Q: The target is a PadR family transcriptional regulator from the Terrabacteria group.

Target sequence: MTTKILKLTPLTEATYYTLLALNEPLHGYGIIKKVEEMTSGRLILAAGTLYGVLTSLQKYQLIELDHEEEDNKKKKVYRITPLGRDLLDYELRRLEEMVANGKRGVSK

Starting minibinder: SSDFKIMLALLKELKEENPEFKDELQEIIQLVEELKKNPGDKKAMLEIIKRLKELVEEMKKKDPELDFFEDFLDEMLDEIEEDIEDDD

Predicted complex (target, then binder):
Amino acid sequence: MTTKILKLTPLTEATYYTLLALNEPLHGYGIIKKVEEMTSGRLILAAGTLYGVLTSLQKYQLIELDHEEEDNKKKKVYRITPLGRDLLDYELRRLEEMVANGKRGVSK
Amino acid sequence: SSDFKIMLALLKELKEENPEFKDELQEIIQLVEELKKNPGDKKAMLEIIKRLKELVEEMKKKDPELDFFEDFLDEMLDEIEEDIEDDD
């Protein structure tokens, strides 16, 4: 993973959950529904926020258009790339370190 | 359902970003709130989405960057249409 990709961390919740939702191919509305479901209603992505996140993730090749959805000529379907999964794994390890350190500091 | 929550979130986003259309968007918000009292009426939801798409077309004449909102509405309409055919 390059230094330019690592500069995207820490990820916002919007970016993190969008990447995580795209473990399956989804269009924009499907992403919003999946993120709402995963967070039990806590996070409803604004459409403009999602547009910005998708644009950025495509720019860095962390997601890609799914070319197997030809029947919907206007419907853009996205999926996570291997590079996008690497970024998720990096961010998860970072969050696990923060949780572990926070528990030690608070428990004292 | 999540469709109501997502629609209301979209409408509030559009109203905040487009204050010259606040009255039109508030009217649609009220229609969605009324539909929540009869959540099985997917035809009423489809009519609300169509009215919102028409309003977004007018708003695009002033701000062409709203193309993503139109695409999002089309995706939502398609999914609701599918749900109606599945006998929900």

A: The structures and binding effects that follow, however plausible, are computed rather than measured.

Q: Binder F72, in helix 4, packs against target Y29 and I32. Is F72→E predicted to improve on the starting design?

A: No, it's a predicted step backward. The glutamate touches target G28 and hydrogen-bonds to the Y29 backbone, but leaves I32, and binder E75 loses its backbone hydrogen bonds to G28 and Y29. This greasy patch probably suits a nonpolar side chain better than a charge.

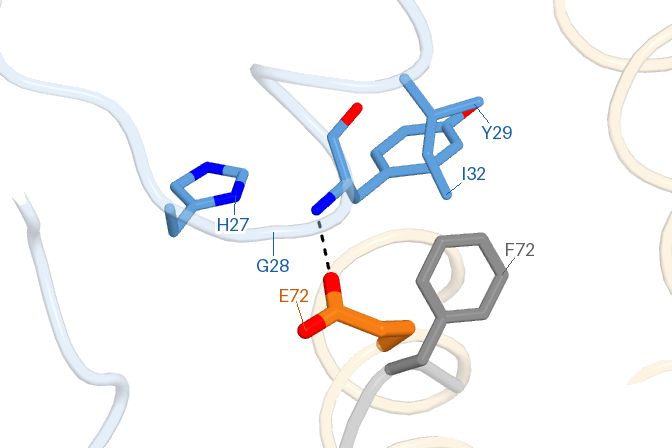
F72→E with target H27, G28, Y29 and I32, showing the old side chain in gray, the new one in orange and the target's residues in blue. Dashes in these pictures mark polar contacts in a single prediction; the discussion ignores those that don't recur across predictions.

Q: Binder S2 grazes target K33 and E36, D3 hydrogen-bonds to target Y29 and pairs with K33, and M76 rests on Y29. How do you rate S2→R, D3→Q and M76→Y together?

A: Most likely very harmful. The mutant has no reliable modelled placement on the target. Removing an acid and adding a base near target K33 might contribute, but the substitutions can't be separated here.

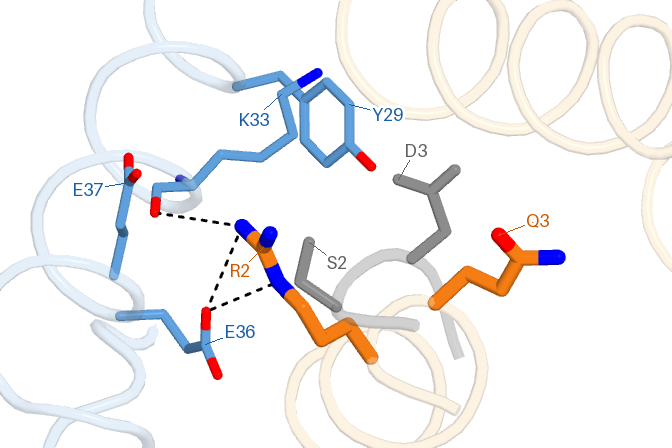
S2→R and D3→Q with target Y29, K33, E36 and E37.

Q: Binder I6, in helix 1, sits against target Y29, I32 and K33. Would I6→R make a stronger or weaker binder?

A: Weaker, by prediction, with no dependable bound arrangement. Arginine presumably brings a positive charge too close to target K33 and fits the nonpolar surface less well than isoleucine.

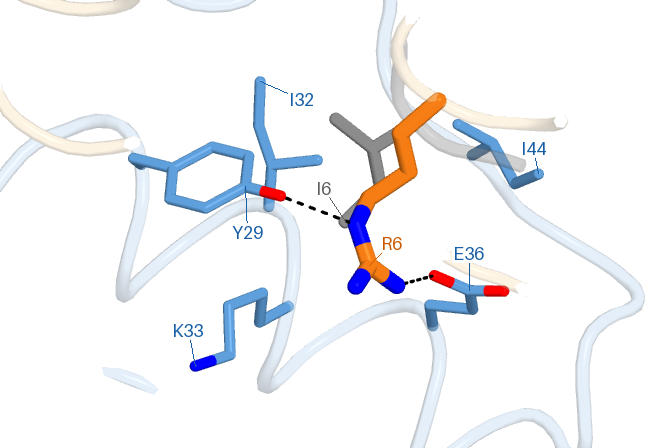
I6→R with target Y29, I32, K33, E36 and I44.

Q: Binder E27, in helix 2, makes no lasting contact with the target. What's the expected effect of E27→R?

A: Neutral. The arginine doesn't engage the target either, which probably explains why reversing the charge matters so little. The starting design remains the best so far.

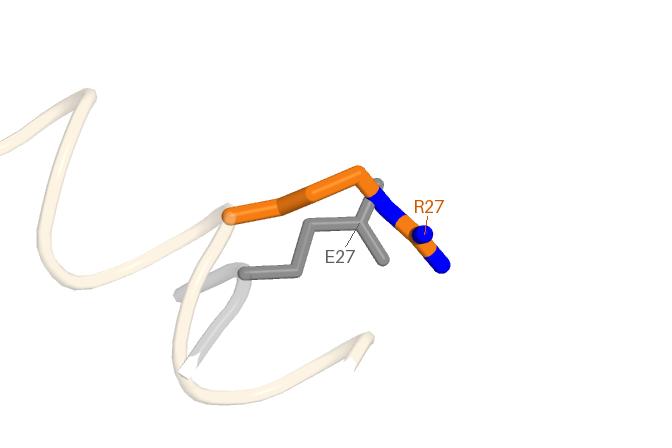
E27→R, with no target residue near enough to be drawn.

Q: Binder A9 only brushes target I44. Compared with the best design so far, does A9→N improve binding?

A: No, predicted binding is on a par. Asparagine also just brushes I44, so it seems to add little to that nonpolar contact. Elsewhere, binder F68 reaches target L54, while binder K5 loses its salt bridge to target E36.

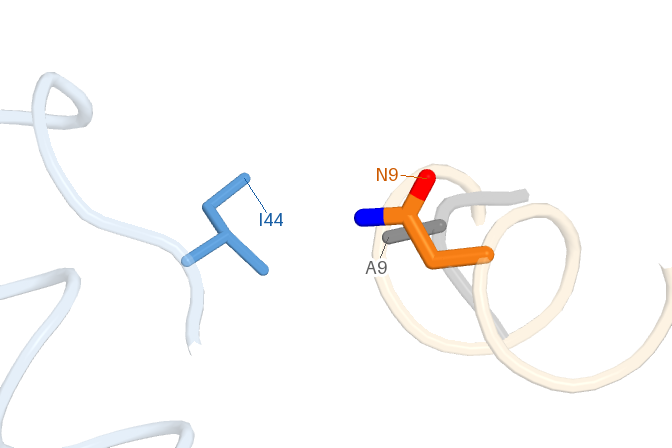
A9→N with target I44.

Q: Binder E13 packs on target A46 and A47 and hydrogen-bonds to the backbone of A47 and G48. Binder E75 touches target H27 and K75 and bonds to the G28 and Y29 backbone, while binder M76 lies on Y29. What's your verdict on E13→Q, E75→P and M76→R?

A: Unfavourable; predicted binding goes down. The binder shifts, Q13 touches only target A46, and P75 only H27, so both sets of backbone bonds vanish. R76 stays on target Y29 but approaches the like charge of K33. Any of these could hurt, as could proline's tendency to disrupt a helix.

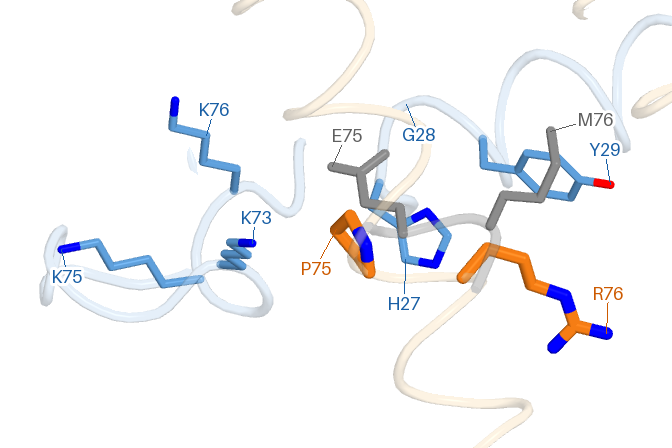
E75→P and M76→R with target H27, G28, Y29, K73, K75 and K76.

Q: Binder S2 skims target K33 and E36, D3 engages Y29 and K33, and E13 holds the backbone of target A47 and G48. Is a mutant with S2→D, D3→M and E13→N an improvement?

A: No, it's predicted to be level. D2 hardly reaches target E36, M3 hardly reaches Y29, and N13 touches A46 without the backbone bonds. The binder repositions, with its S1 meeting target K33, its K5 bonding to the G41 backbone and its A9 packing on I44. These gains may offset the losses.

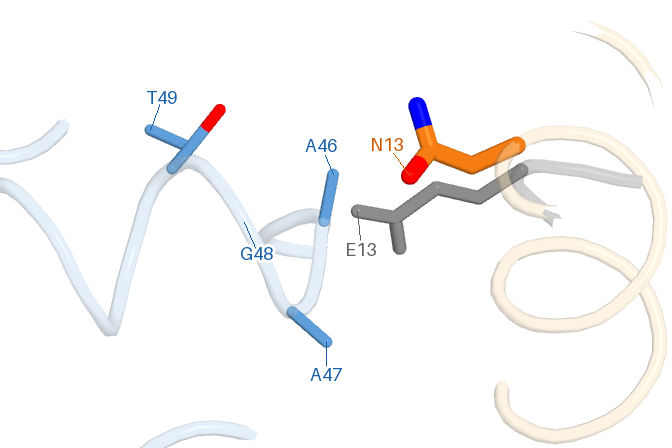
E13→N with target A46, A47, G48 and T49.

Q: Binder D78 makes only glancing contact with target K75. How would you rate D78→S?

A: Neutral, most likely. Serine forms a modelled hydrogen bond with that lysine, and binder E79 gains contact with target H27. A bond to a flexible loop lysine may be worth little when water can serve equally well.

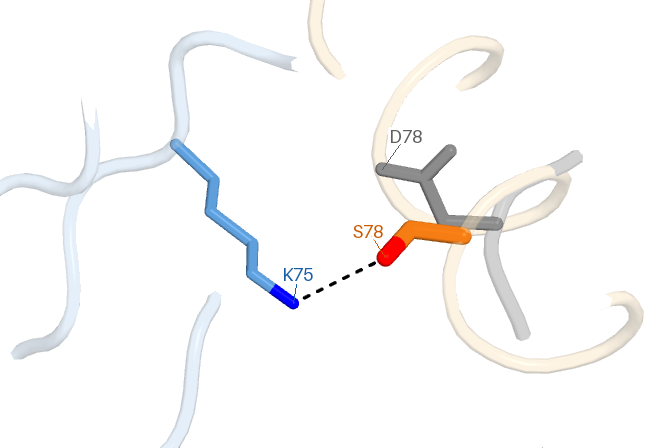
D78→S with target K75.

Q: Binder M76 leans on target Y29. With M76→Y alone, is the binder stronger or weaker?

A: It's expected to be weaker. Tyrosine still packs on target Y29, but binder I6 loses that ring, and binder E13 loses its packing on target A47 and its bond to the G48 backbone. The bulkier side chain may push neighbouring contacts out of place.

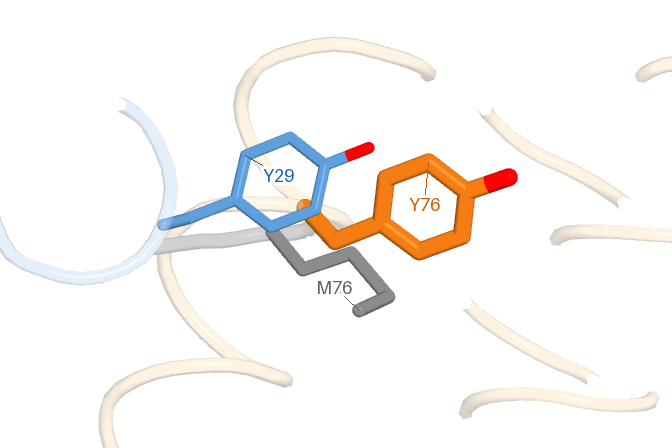
M76→Y with target Y29.

Q: Binder K5 forms a salt bridge with target E36 and packs on I44. What is the predicted effect of K5→M?

A: Neutral. Methionine keeps no stable contact with the target, suggesting that the lysine's interactions contribute little. The starting design is still the best so far.

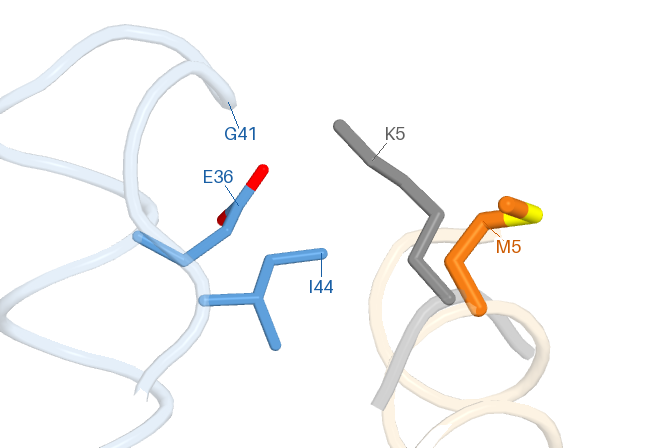
K5→M with target E36, G41 and I44.

Q: Binder K5 contacts target E36 and I44, A9 grazes I44, and F69 packs on target A47. Against the best design so far, do K5→R, A9→V and F69→H improve binding?

A: Yes, predicted binding improves, and all three carry forward. R5 keeps the lysine's contacts and adds a hydrogen bond to the target G41 backbone. V9 packs on target I44 and A46, while H69 only skims A47 and G48. Valine's added nonpolar bulk and arginine's reach are plausible reasons, though neither is isolated.

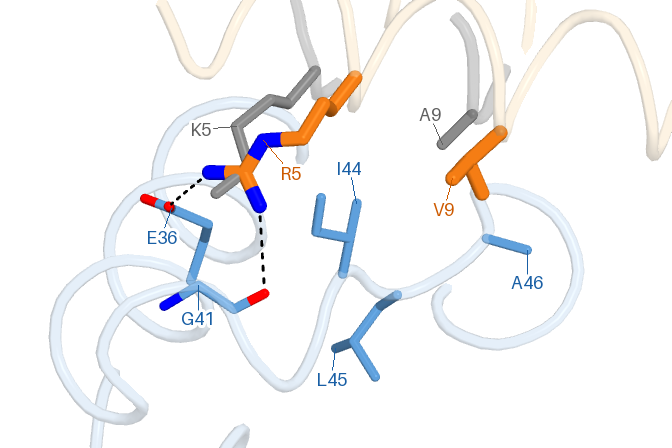
K5→R and A9→V with target E36, G41, I44, L45 and A46.

Q: Binder S2 now touches target E36, L10 brushes target A47, and E13 packs on A46 and bonds to the A47 and G48 backbone. What verdict do S2→N, L10→K and E13→S get?

A: Very unfavourable; predicted binding drops sharply, and no convincing complex emerges. Lysine may put a charge on a nonpolar surface, and serine may be too short to reach the backbone, but the cause is uncertain.

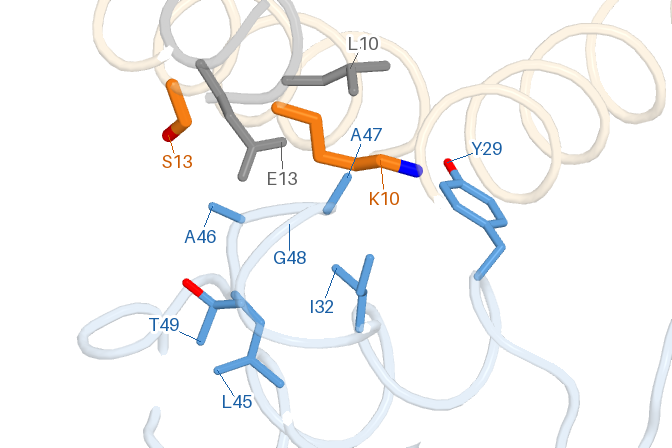
E13→S and L10→K with target Y29, I32, L45, A46, A47, G48 and T49.

Q: Binder H69 skims target A47 and G48, E75 touches target H27 and bonds to the G28 and Y29 backbone, and M76 packs on Y29. Do H69→Y, E75→T and M76→I improve on the best design so far?

A: No, they're a large predicted step backward. Y69 packs on target A47, and T75 and I76 both on Y29, but the backbone bonds from position 75 disappear. Threonine is probably too short to make them, although the other substitutions may share the blame.

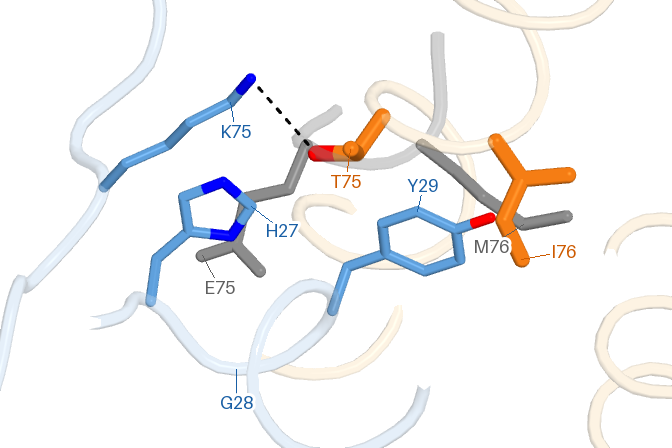
E75→T and M76→I with target H27, G28, Y29 and K75.

Q: Binder E13 rests on target A46 and hydrogen-bonds to the backbone of A47 and G48. How do you rate E13→L by itself?

A: Most likely very harmful. Leucine keeps the A46 contact but cannot form those bonds, and binder I6 loses target I32. A polar group seems to matter where this target helix begins. Asparagine was tolerated without the bonds, but it is polar and came with other substitutions and a repositioned binder.

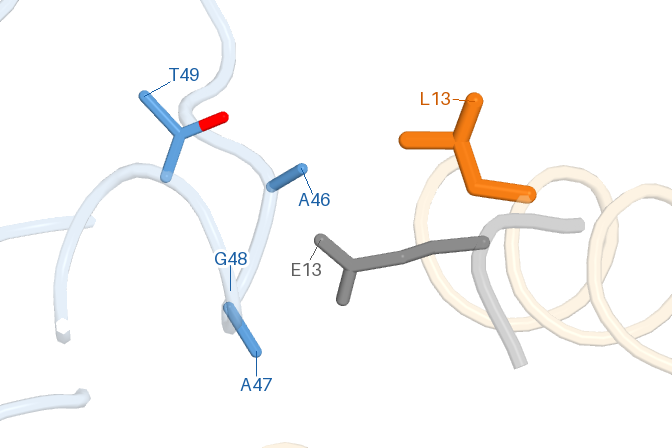
E13→L with target A46, A47, G48 and T49.

Q: Binder D3 hydrogen-bonds to target Y29, and E75 to the G28 and Y29 backbone. Binder E79 packs on target H27 and Y29 and pairs with K33. Would D3→E, E75→R and E79→L give a stronger or weaker binder?

A: Much weaker, by prediction, and without a trustworthy bound position. The mutant trades away acids and adds a base beside a lysine-rich part of the target. Arginine also cannot accept backbone hydrogen bonds as glutamate does. Either could explain the decline.

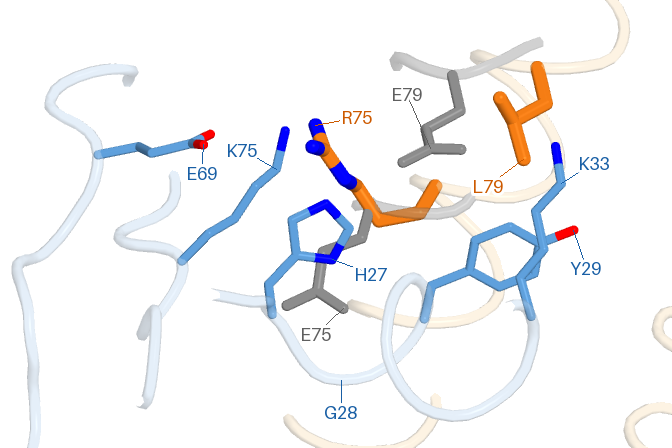
E75→R and E79→L with target H27, G28, Y29, K33, E69 and K75.

Q: Binder F72 currently packs on target G28, Y29, I32 and A47. What's the expected effect of F72→L?

A: Positive, so it joins the best design so far. Leucine keeps the same partners, while binder E13 and H69 settle onto target A47 and binder E75 onto Y29. Unlike glutamate, it preserves the nonpolar contact, and being smaller than phenylalanine, it may let its neighbours fit more closely.

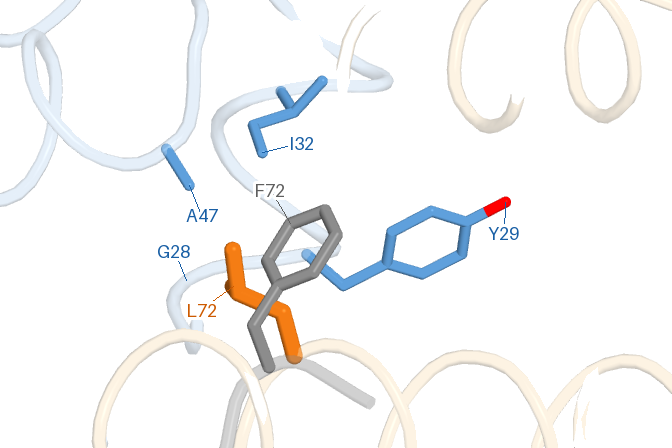
F72→L with target G28, Y29, I32 and A47.

Q: Binder F4 has no regular target contact. Binder E75 packs on target H27 and Y29 and bonds to the G28 and Y29 backbone, and M76 lies on Y29. Does binding improve with F4→I, E75→Q and M76→A?

A: Yes, predicted binding improves, and all three are kept. I4 stays out of contact, and A76 still touches target Y29. Q75 retains the backbone bonds and adds one to the backbone of target K74, plausibly because an amide can donate as well as accept. Alanine may also ease crowding, but no single substitution can be credited.

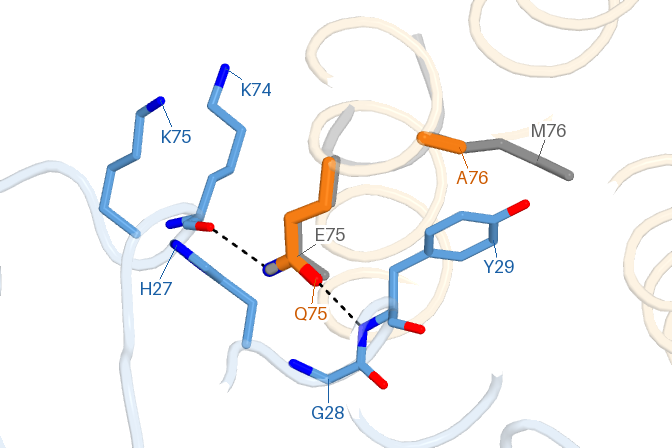
E75→Q and M76→A with target H27, G28, Y29, K74 and K75.

Q: Binder E70 and D88 make no sustained contact, while E79 packs on target Y29 and forms a salt bridge with K33. What's the verdict on E70→L, E79→H and D88→Q?

A: Neutral; predicted binding is flat, and they aren't adopted. L70 and Q88 remain out of contact. H79 packs on target Y29 and K33 without the salt bridge, and binder S2 switches its hydrogen bond from target E36 to K33, perhaps compensating.

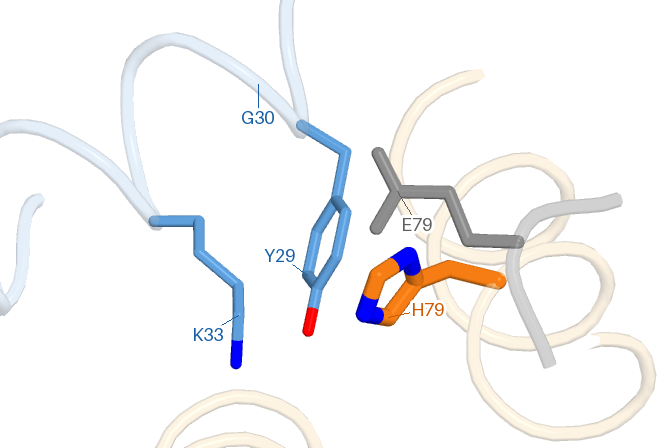
E79→H with target Y29, G30 and K33.

Q: Binder D74 packs against target K74 and forms a salt bridge with it, binder E79 engages target Y29 and K33, and binder I84 has no stable contact. Are D74→E, E79→H and I84→V an improvement?

A: No, they're a predicted step backward. Binder E74 and D71 both lose target K74, H79 touches only Y29, and V84 makes no lasting contact. Since E79→H was tolerated in the previous mutant, suspicion falls on the longer acid at position 74, though it isn't isolated.

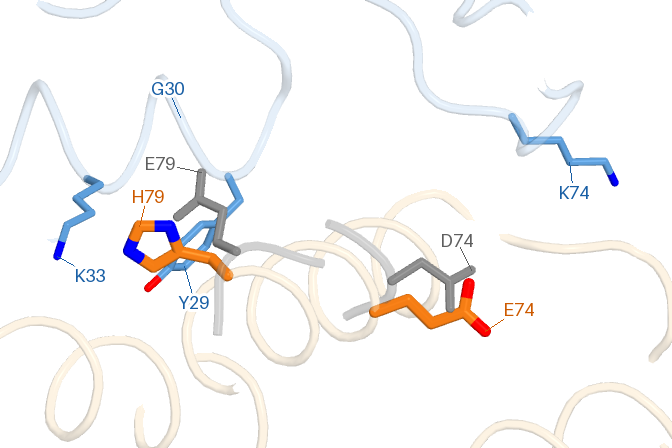
E79→H and D74→E with target Y29, G30, K33 and K74.

Q: Which design comes out best overall?

A: The one carrying F4→I, K5→R, A9→V, F69→H, F72→L, E75→Q and M76→A. It is predicted to bind far better than the starting design, with a confidently modelled interface.

Final sequence: SSDIRIMLVLLKELKEENPEFKDELQEIIQLVEELKKNPGDKKAMLEIIKRLKELVEEMKKKDPELDFHEDLLDQALDEIEEDIEDDD

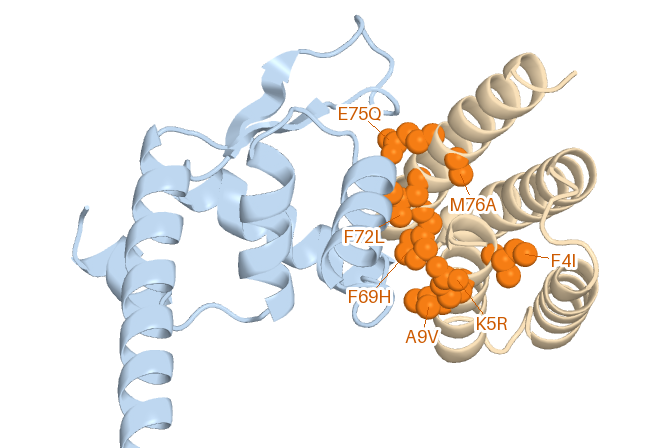
The final complex, with the target pale blue, the binder pale orange and side chains that differ from the start as orange spheres.

Q: What does this target want from a binder?

A: The predictions favour nonpolar packing from helices 1 and 4, flanked by hydrogen bonds to the target's backbone. Binder I6 and L72 cover target Y29 and I32, with leucine preferred over phenylalanine at 72. In the best design, binder V9 sits on target I44 and A46, F68 spans target A47, L50, Y51 and L54, and a small A76 lies against target Y29.

For the backbone bonds, they favour glutamate at binder position 13, facing target A47 and G48, and glutamine or glutamate at 75, facing target G28 and Y29. Around the edge, binder D74 pairs with target K74 and appears worth keeping. The salt bridges from binder positions 3 and 79 to target K33, and from 5 to target E36, look more negotiable.

The predictions argue against arginine at binder position 6, an acid at 72, a bulky ring at 76 and leucine at 13. Less certainly, they also disfavour extra positive charge near target K33 and side chains at binder position 75 that give up the backbone bonds.